Target, a heme-binding protein from Nocardioidaceae: MGITLPQAMAVIQAGLHRAAERDVPSCFAIVDAGGNLLAFAAHEDAMLACRELAINKAYTSLSLRCPSGALDGAVQPGGPFFGLNTALGARPLVTFAGGRPLGTPVVAAIGVSGGTLEDDDDISAAVVDAYDALQADDGA

Starting design, a 64-residue minibinder: GKKFVFKIKQSVQKLRDADDDGNPPLYQLRQDVDVYEVDKDGDEKRKYKFLILFLPKSLSDLHN

Here is the predicted structure of the unmutated complex.
């Protein structure tokens, strides 16, 4: 079962809150299990590139079932997946932090872009934590 | 720590009419979010805005 619209609304709010705490003008994207963009949020002052980066980080994390930052080493020159980030042509994979899968097993993904890689990673983790909290409440 | 208030306006926009192939009209849920920081005196100061857009849906899908 995939992420619902109410769940997406709730976890984006957690991301907005964490980005406000870190004072980072961020963009957010949630993709569903089919890779469709379910939700998109943009701070009015976020850099234009962060819109597509958030979307592509979410897509990367969904597609490969891992945080987007996990791929950094593998795509370096000499790494086993050098060139992976451009292998899909018009849909580049983003191999740096800010994307994270949602759910165990993975049913969706979040992408965050707007700050340093540390900022983006922290904010995306807050979204994951909010999603996990919703799942725990439903199961309780 | 800092406290924030999020004031959300939600709206639904019709993106297209039903077509001749039987596809229903499409709608988009939108949230305009004003973010305020609450200072030590309890006063709210507007910080910034977000725009949130959700996947376009038919009317029946919005109710599911």
């Amino acid at each position: 079962m995939g992420i619902t619209l109410p769940q997406a609304m709730a976890v984006i709010q957690a991301g907005l809150h964490r980005a406000a705490e870190r004072d980072v003008p961020s963009c957010f994207a949630i993709v569903d299990a089919g890779g469709n963009l379910l939700a998109f949020a943009a701070h009015e002052d976020a850099m234009l590139a962060c819109r597509e980066l958030a979307i592509n980080k979410a897509y990367t994390s969904l597609s490969l079932r891992c945080p987007s930052g996990a791929l950094d080493g593998a795509v370096q020159p000499g790494g086993p997946f050098f060139g992976l980030n451009t292998a899909l042509g018009a849909r580049p994979l983003v191999t740096f932090a800010g994307g994270r899968p949602l759910g165990t097993p993975v049913v969706a993904a979040i992408g965050v872009s707007g700050g340093t890689l540390e900022d983006d990673d922290d904010i995306s983790a807050a979204v994951v934590d909010a999603y996990d909290a919703l799942q725990a409440d439903d199961g309780a | 720590g800092k406290k924030f208030v999020f004031k959300i306006k939600q709206s639904v926009q019709k993106l297209r009419d039903a077509d001749d192939d039987g596809n229903p009209p499409l709608y988009q849920l939108r949230q305009d979010v004003d973010v305020y920081e609450v200072d030590k005196d309890g006063d709210e100061k507007r910080k910034y805005k977000f725009l949130i857009l959700f996947l376009p849906k038919s009317l029946s899908d919005l109710h599911n």

The site is the edge of a target β-sheet and the helical surface beside it. The binder's third strand runs along that edge, where its Lys49, Leu51, Leu53 and Leu55 form backbone hydrogen bonds with target Glu44, Ala42, Phe40 and Leu38, respectively. Between them, binder Phe50, Ile52 and Phe54 meet a largely nonpolar patch that includes target Leu5, Met9, Ile12, Leu16 and Phe28. Binder Phe4, Phe6, Leu29 and Tyr48 also reach the helical surface.

All structures and effects here come from computation, not from laboratory measurement. Each step changes the parent, meaning the best binder so far, and is judged against it.

Problem 1. What does Phe4→Met/Ile8→Phe/Leu51→Glu do to the starting design?

Solution. Predicted affinity is far lower, and no reliable complex emerges. In the parent, Phe4 rests on target Ala20 and Glu21, Ile8 grazes target Gln13, and Leu51 pairs with target Ala42. Glutamate favors strands less than leucine and may loosen that pairing, but the three effects cannot be separated.

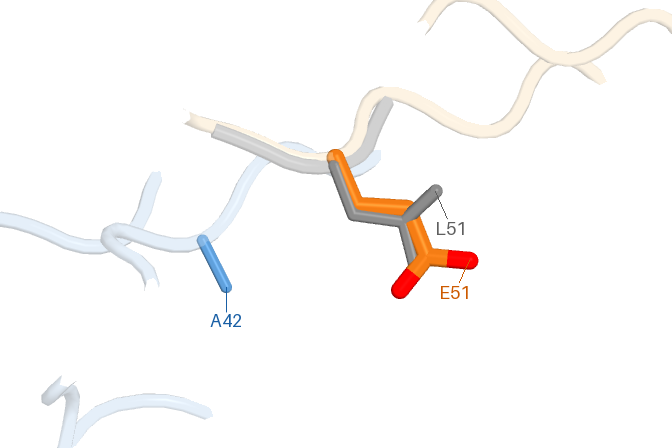
Leu51→Glu beside target Ala42, with the old side chain gray, the new one orange and target residues blue. Here and below, any dashes link polar atoms that lie close in one sampled model; only those that persist from model to model count as bonds in the text.

Problem 2. How does Lys49→Tyr fare on its own?

Solution. It is predicted to be severely deleterious, leaving the binder's placement uncertain. Lys49 hydrogen-bonds through its backbone to target Glu44 and lies against it. Tyrosine could offer the same backbone bonds, so the cause may be the bulky ring or the loss of positive charge near an acidic residue.

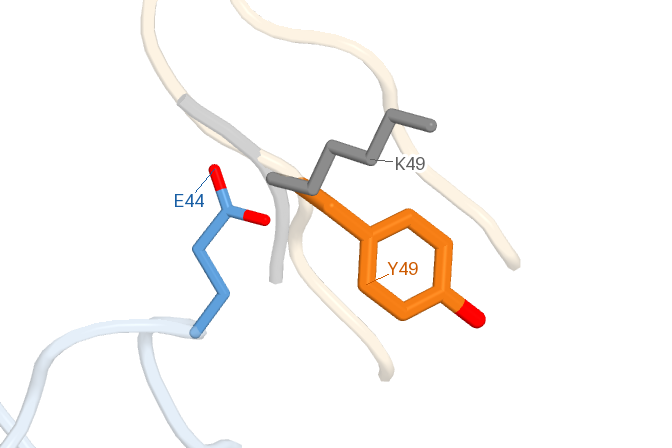
Lys49→Tyr laid onto the parent's pose, beside target Glu44.

Problem 3. What follows from Lys49→Leu/Phe50→Leu?

Solution. The variant is a much poorer predicted binder, with no dependable pose. The lysine beside target Glu44 is gone again, as is the ring that sits among target Leu16, Phe28, Ala42 and His43. Leucine may underfill that pocket, though losing the lysine could be enough.

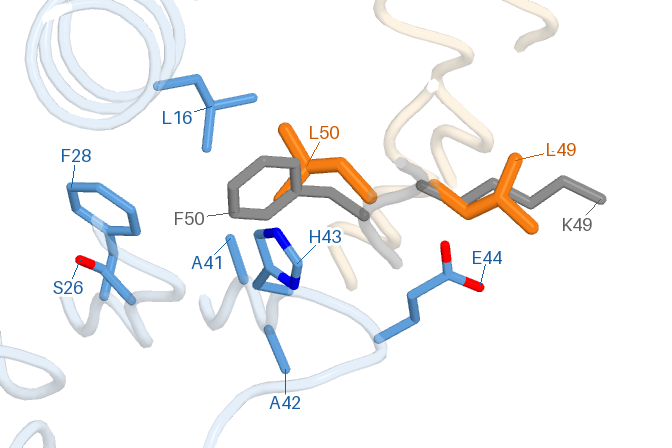
Lys49→Leu/Phe50→Leu laid onto the parent's pose, near target Leu16, Phe28, His43 and Glu44.

Problem 4. Does Ile52→Val matter?

Solution. It is expected to enhance affinity, and the variant becomes the parent. Valine keeps isoleucine's contacts with target Ile12 and Ala41, while binder Phe54 gains one with target Ala8. A side chain one carbon smaller, still β-branched and suited to a strand, may let its neighbors settle closer.

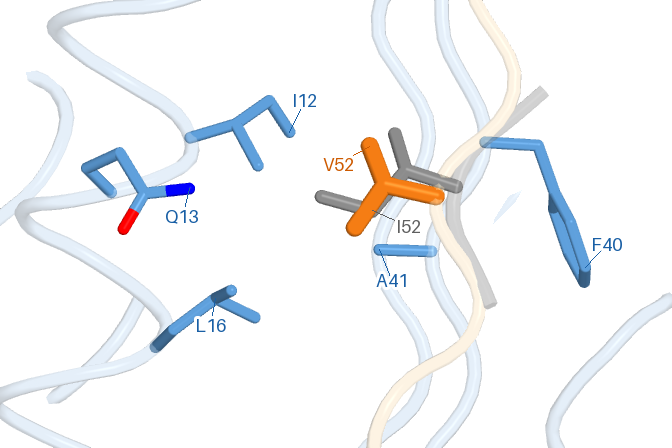
Ile52→Val among target Ile12, Leu16 and Ala41.

Problem 5. What is the effect of Tyr48→Phe/Leu55→Ile?

Solution. The pair is predicted to be neutral and is not kept. Phe48 retains target His43 and Glu44 and adds Ala20, while binder Phe6 reaches target Gln13. Ile55 still touches target Leu37 and keeps its backbone bond to Leu38, but stops packing against the latter. These small gains and losses may cancel.

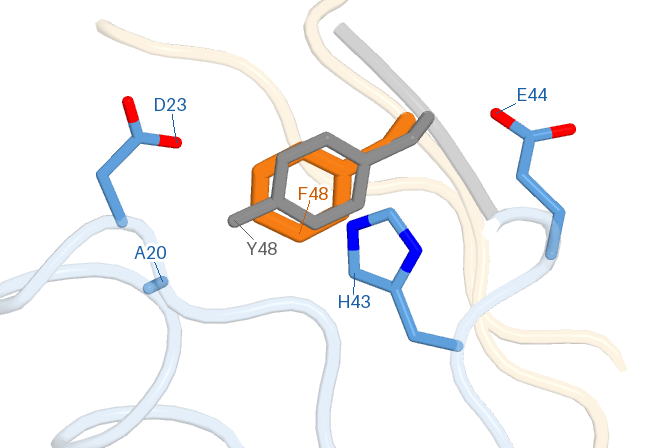
Tyr48→Phe near target Ala20, His43 and Glu44.

Problem 6. How does Phe54→Trp/Leu55→Tyr compare with the parent?

Solution. Predicted affinity is lower. Trp54 adds target Ile12 to the existing contacts with Leu5, Ala8, Met9 and Ala39, and Tyr55 keeps target Leu37 and Leu38. However, binder Leu29 loses target Met9, and binder Val33 loses target Leu16. The larger rings may prop the binder's second strand away from the helical surface.

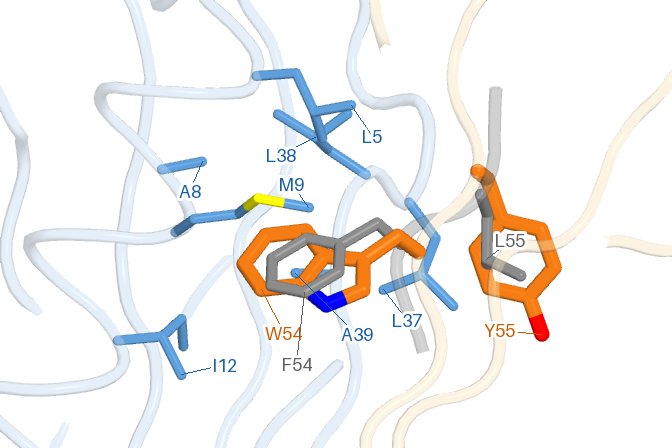
Phe54→Trp/Leu55→Tyr with target Leu5, Met9, Ile12, Leu37 and Leu38.

Problem 7. What happens with Arg46→Phe/Tyr48→Ala/Asp61→Asn?

Solution. This is a better predicted binder, and all three changes are carried forward. Phe46 brushes target Glu44 where arginine had no stable contact, Ala48 gives up tyrosine's packing on target His43 and Glu44, and residue 61 has no steady partner before or after.

Elsewhere, binder Phe4, Phe6 and Lys47 gain target His17, Gln13 and Ala20, respectively, while Lys49 loses one hydrogen bond to target Glu44 but keeps its strand pairing. Removing the tyrosine may make room for neighbors, although no change is isolated.

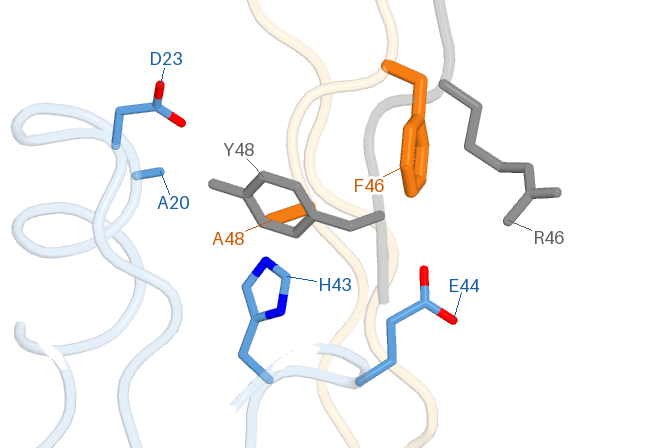
Arg46→Phe/Tyr48→Ala near target Ala20, Asp23, His43 and Glu44.

Problem 8. Where does Phe50→Arg/Lys57→His lead?

Solution. It is predicted to be very harmful, and the binder has no clear placement. Lys57 only skims target Asp32, whereas Phe50 lies against target Leu16, Ala42 and His43. Putting a charge into that mostly nonpolar pocket seems the likelier cause.

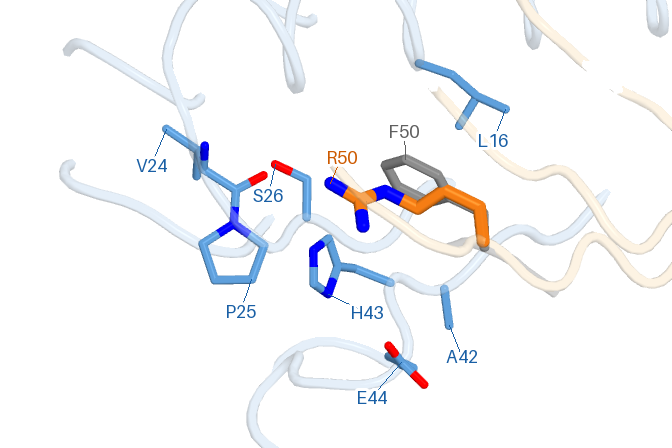
Phe50→Arg laid onto the parent's pose, among target Leu16, Ser26, Ala42 and His43.

Problem 9. What should be expected of Phe6→Ile/Phe46→Asn/Phe54→Tyr?

Solution. Predicted affinity falls sharply, without a trustworthy complex to inspect. In the parent, Phe46 is peripheral, Phe6 covers target Gln13, Leu16 and His17, and Phe54 fills the patch around target Met9. A lost ring at position 6 or a buried hydroxyl at 54 could each be costly.

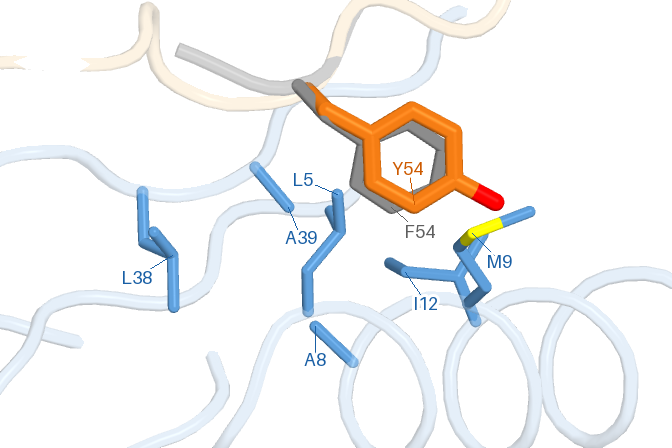
Phe54→Tyr laid onto the parent's pose, among target Leu5, Ala8, Met9 and Ile12.

Problem 10. Does Lys2→Gln/Asn61→Leu shift the prediction?

Solution. The pair is predicted to be harmless but no help, so the parent stays. Lys2 lightly touches target His17 and Glu21, and glutamine grazes only Glu21. Neither residue at binder position 61 holds a contact, so there is probably little to disturb.

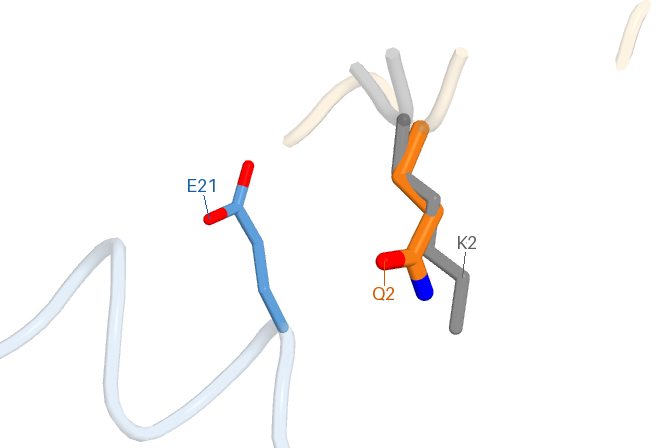
Lys2→Gln beside target Glu21.

Problem 11. What does Val52→Arg do?

Solution. It is expected to reduce affinity greatly, and no convincing pose remains. Val52 sits against target Ala41 in the middle of the paired strand. Arginine is long and charged, and probably finds neither room nor water there, which fits the earlier preference for valine over isoleucine.

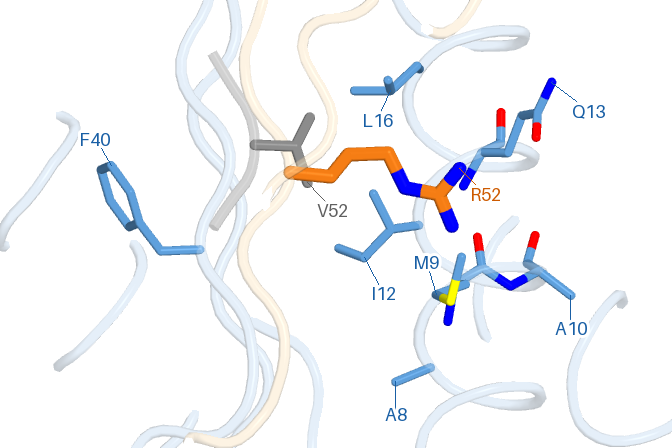
Val52→Arg laid onto the parent's pose, near target Met9, Ile12, Gln13 and Leu16.

Problem 12. How much difference does Phe46→His make?

Solution. Predicted affinity is about the same, and the change is not adopted. Histidine loses the faint contact with target Glu44, and binder Lys47 slips off target Ala20. Neither contact appears essential, nor does phenylalanine at this position.

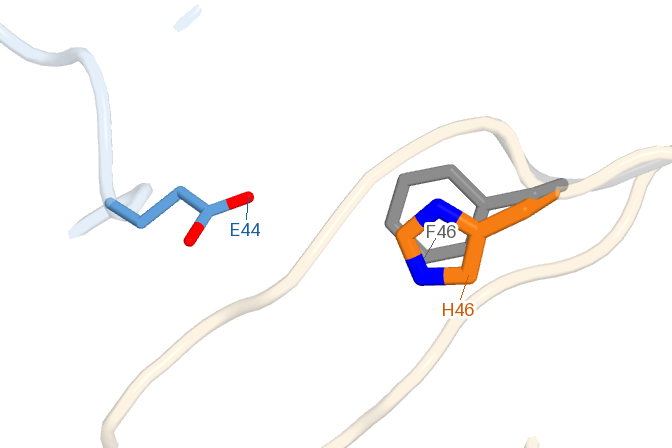
Phe46→His beside target Glu44.

Problem 13. How does the design respond to Phe4→Glu/Asn64→Leu?

Solution. It becomes a far poorer predicted binder that cannot be placed reliably. Asn64 has no lasting contact, but Phe4 lies across target His17, Ala20 and Glu21. Glutamate would remove that aromatic cover and bring like charges together, making position 4 the stronger suspect.

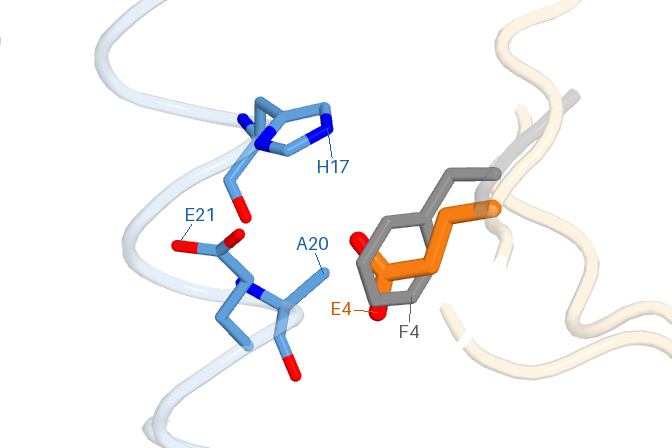
Phe4→Glu laid onto the parent's pose, facing target His17, Ala20 and Glu21.

Problem 14. What comes of Lys49→Asn/Phe54→Leu/Ser60→Trp?

Solution. The set is predicted to be strongly deleterious, with the binding mode unresolved. Ser60 has no steady target partner, but Lys49 adjoins target Glu44, and Phe54 spans target Leu5, Ala8, Met9, Ile12 and Ala39. Losing either the lysine or the ring could account for the result.

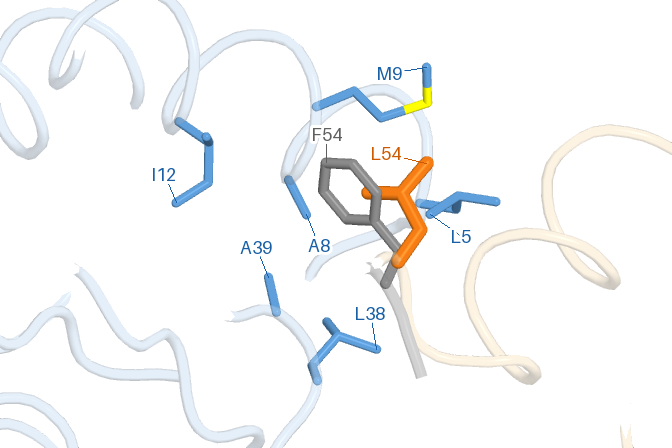
Phe54→Leu laid onto the parent's pose, among target Leu5, Met9, Ile12 and Ala39.

Problem 15. How does Leu29→Gly/Phe50→Tyr/Phe54→Tyr turn out?

Solution. It is expected to reduce affinity, though a pose survives. Tyr50 keeps the pocket contacts, adds target Phe28 and hydrogen-bonds to the backbone of target Ser26. Against that, Gly29 loses target Met9, Tyr54 loses target Ala8 and Ile12, and binder Lys47 leaves target Ala20. The lost packing may outweigh the new bond, and Tyr50 alone remains untested.

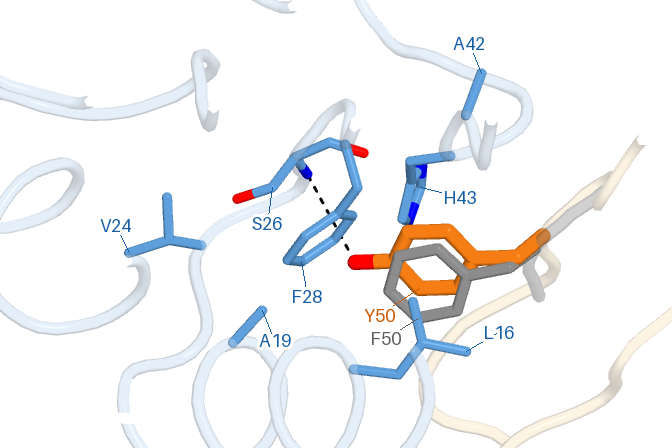
Phe50→Tyr among target Leu16, Ser26, Phe28 and His43.

Problem 16. What is the outcome of Phe6→Leu/Ile8→Lys/Val52→Ser?

Solution. Predicted affinity is much lower, and the complex is poorly defined. In the parent, Phe6 covers target Gln13, Leu16 and His17, Ile8 just reaches Gln13, and Val52 meets target Ala41. Each replacement is smaller or more polar, so together they probably erode the hydrophobic face.

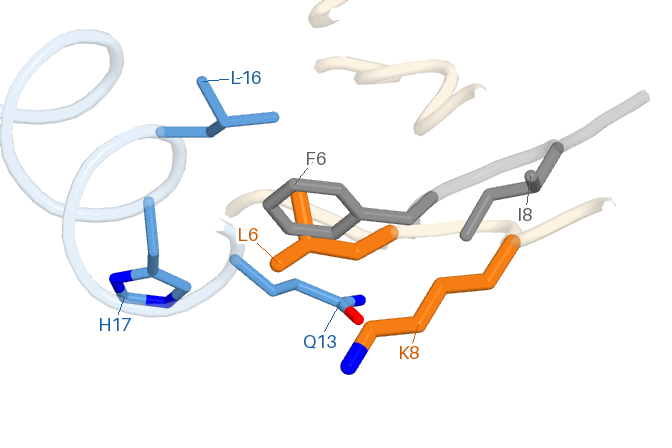
Phe6→Leu/Ile8→Lys laid onto the parent's pose, near target Gln13, Leu16 and His17.

Problem 17. What about Phe4→Asn/Leu29→Ser/Phe50→Trp?

Solution. These changes are predicted to be highly harmful, yielding no credible pose. Polar residues replace Phe4, which covers target His17, Ala20 and Glu21, and Leu29, which touches target Met9. Tryptophan may also overfill the pocket by target Leu16, but the blame cannot be divided.

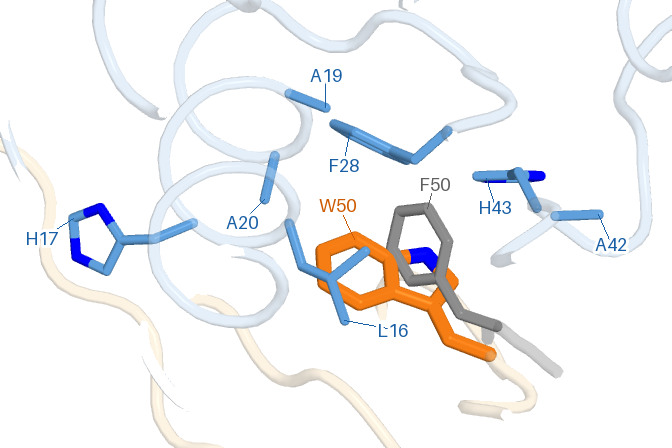
Phe50→Trp laid onto the parent's pose, among target Leu16, Phe28, Ala42 and His43.

Problem 18. How does Val35→Ile/Pro56→Phe perform?

Solution. The pair is predicted to be beneficial and is kept. Val35 hardly reaches target Ala20, whereas isoleucine rests on both Ala20 and Leu16. Phe56 meets target Leu5 where proline had no steady contact, and binder Phe50 picks up target Phe28. Both changes extend nonpolar packing, so either may supply the gain.

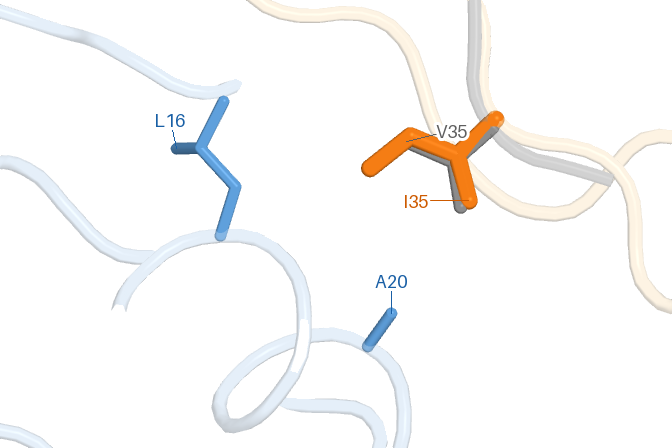
Val35→Ile beside target Leu16 and Ala20.

The best design carries Val35→Ile/Arg46→Phe/Tyr48→Ala/Ile52→Val/Pro56→Phe/Asp61→Asn. It is a far better predicted binder than the start, with a confidently modelled interface. In that model, binder Lys47 also forms a salt bridge with target Asp23, and binder Asn61 and Leu62 join Phe54 and Phe56 around target Leu5.

Final design: GKKFVFKIKQSVQKLRDADDDGNPPLYQLRQDVDIYEVDKDGDEKFKAKFLVLFLFKSLSNLHN

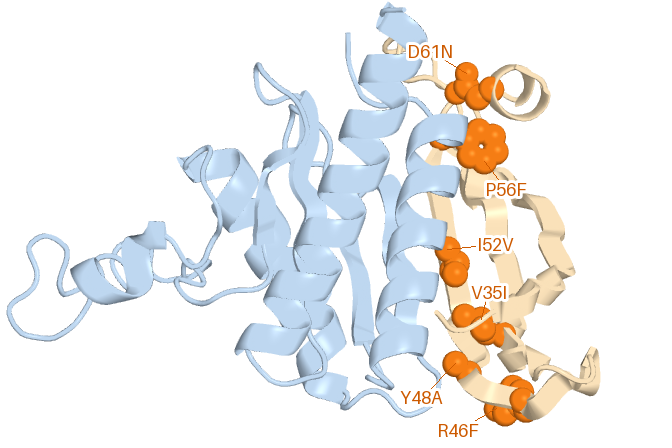
The whole final complex, with the target pale blue, the binder pale orange and side chains that differ from the start as orange spheres.

For this target, the predictions favor a binder strand that pairs with the sheet edge through positions 49, 51, 53 and 55. Along it they favor phenylalanine at 50 and 54, a compact valine at 52, and lysine at 49 beside target Glu44. Around that core they favor nonpolar cover for the target's helical surface, with rings at binder positions 4, 6 and 56 and aliphatic side chains at 29, 33 and 35. Much of this rests on contacts and combined changes, with the cleanest evidence at 49 and 52.

Binder positions 2, 46, 48 and 61 appear more forgiving. The predictions argue against replacing Lys49, placing charge at 4, 50 or 52, shrinking the central aromatic rings, or adding bulk at 54 and 55 that costs neighboring residues their contacts.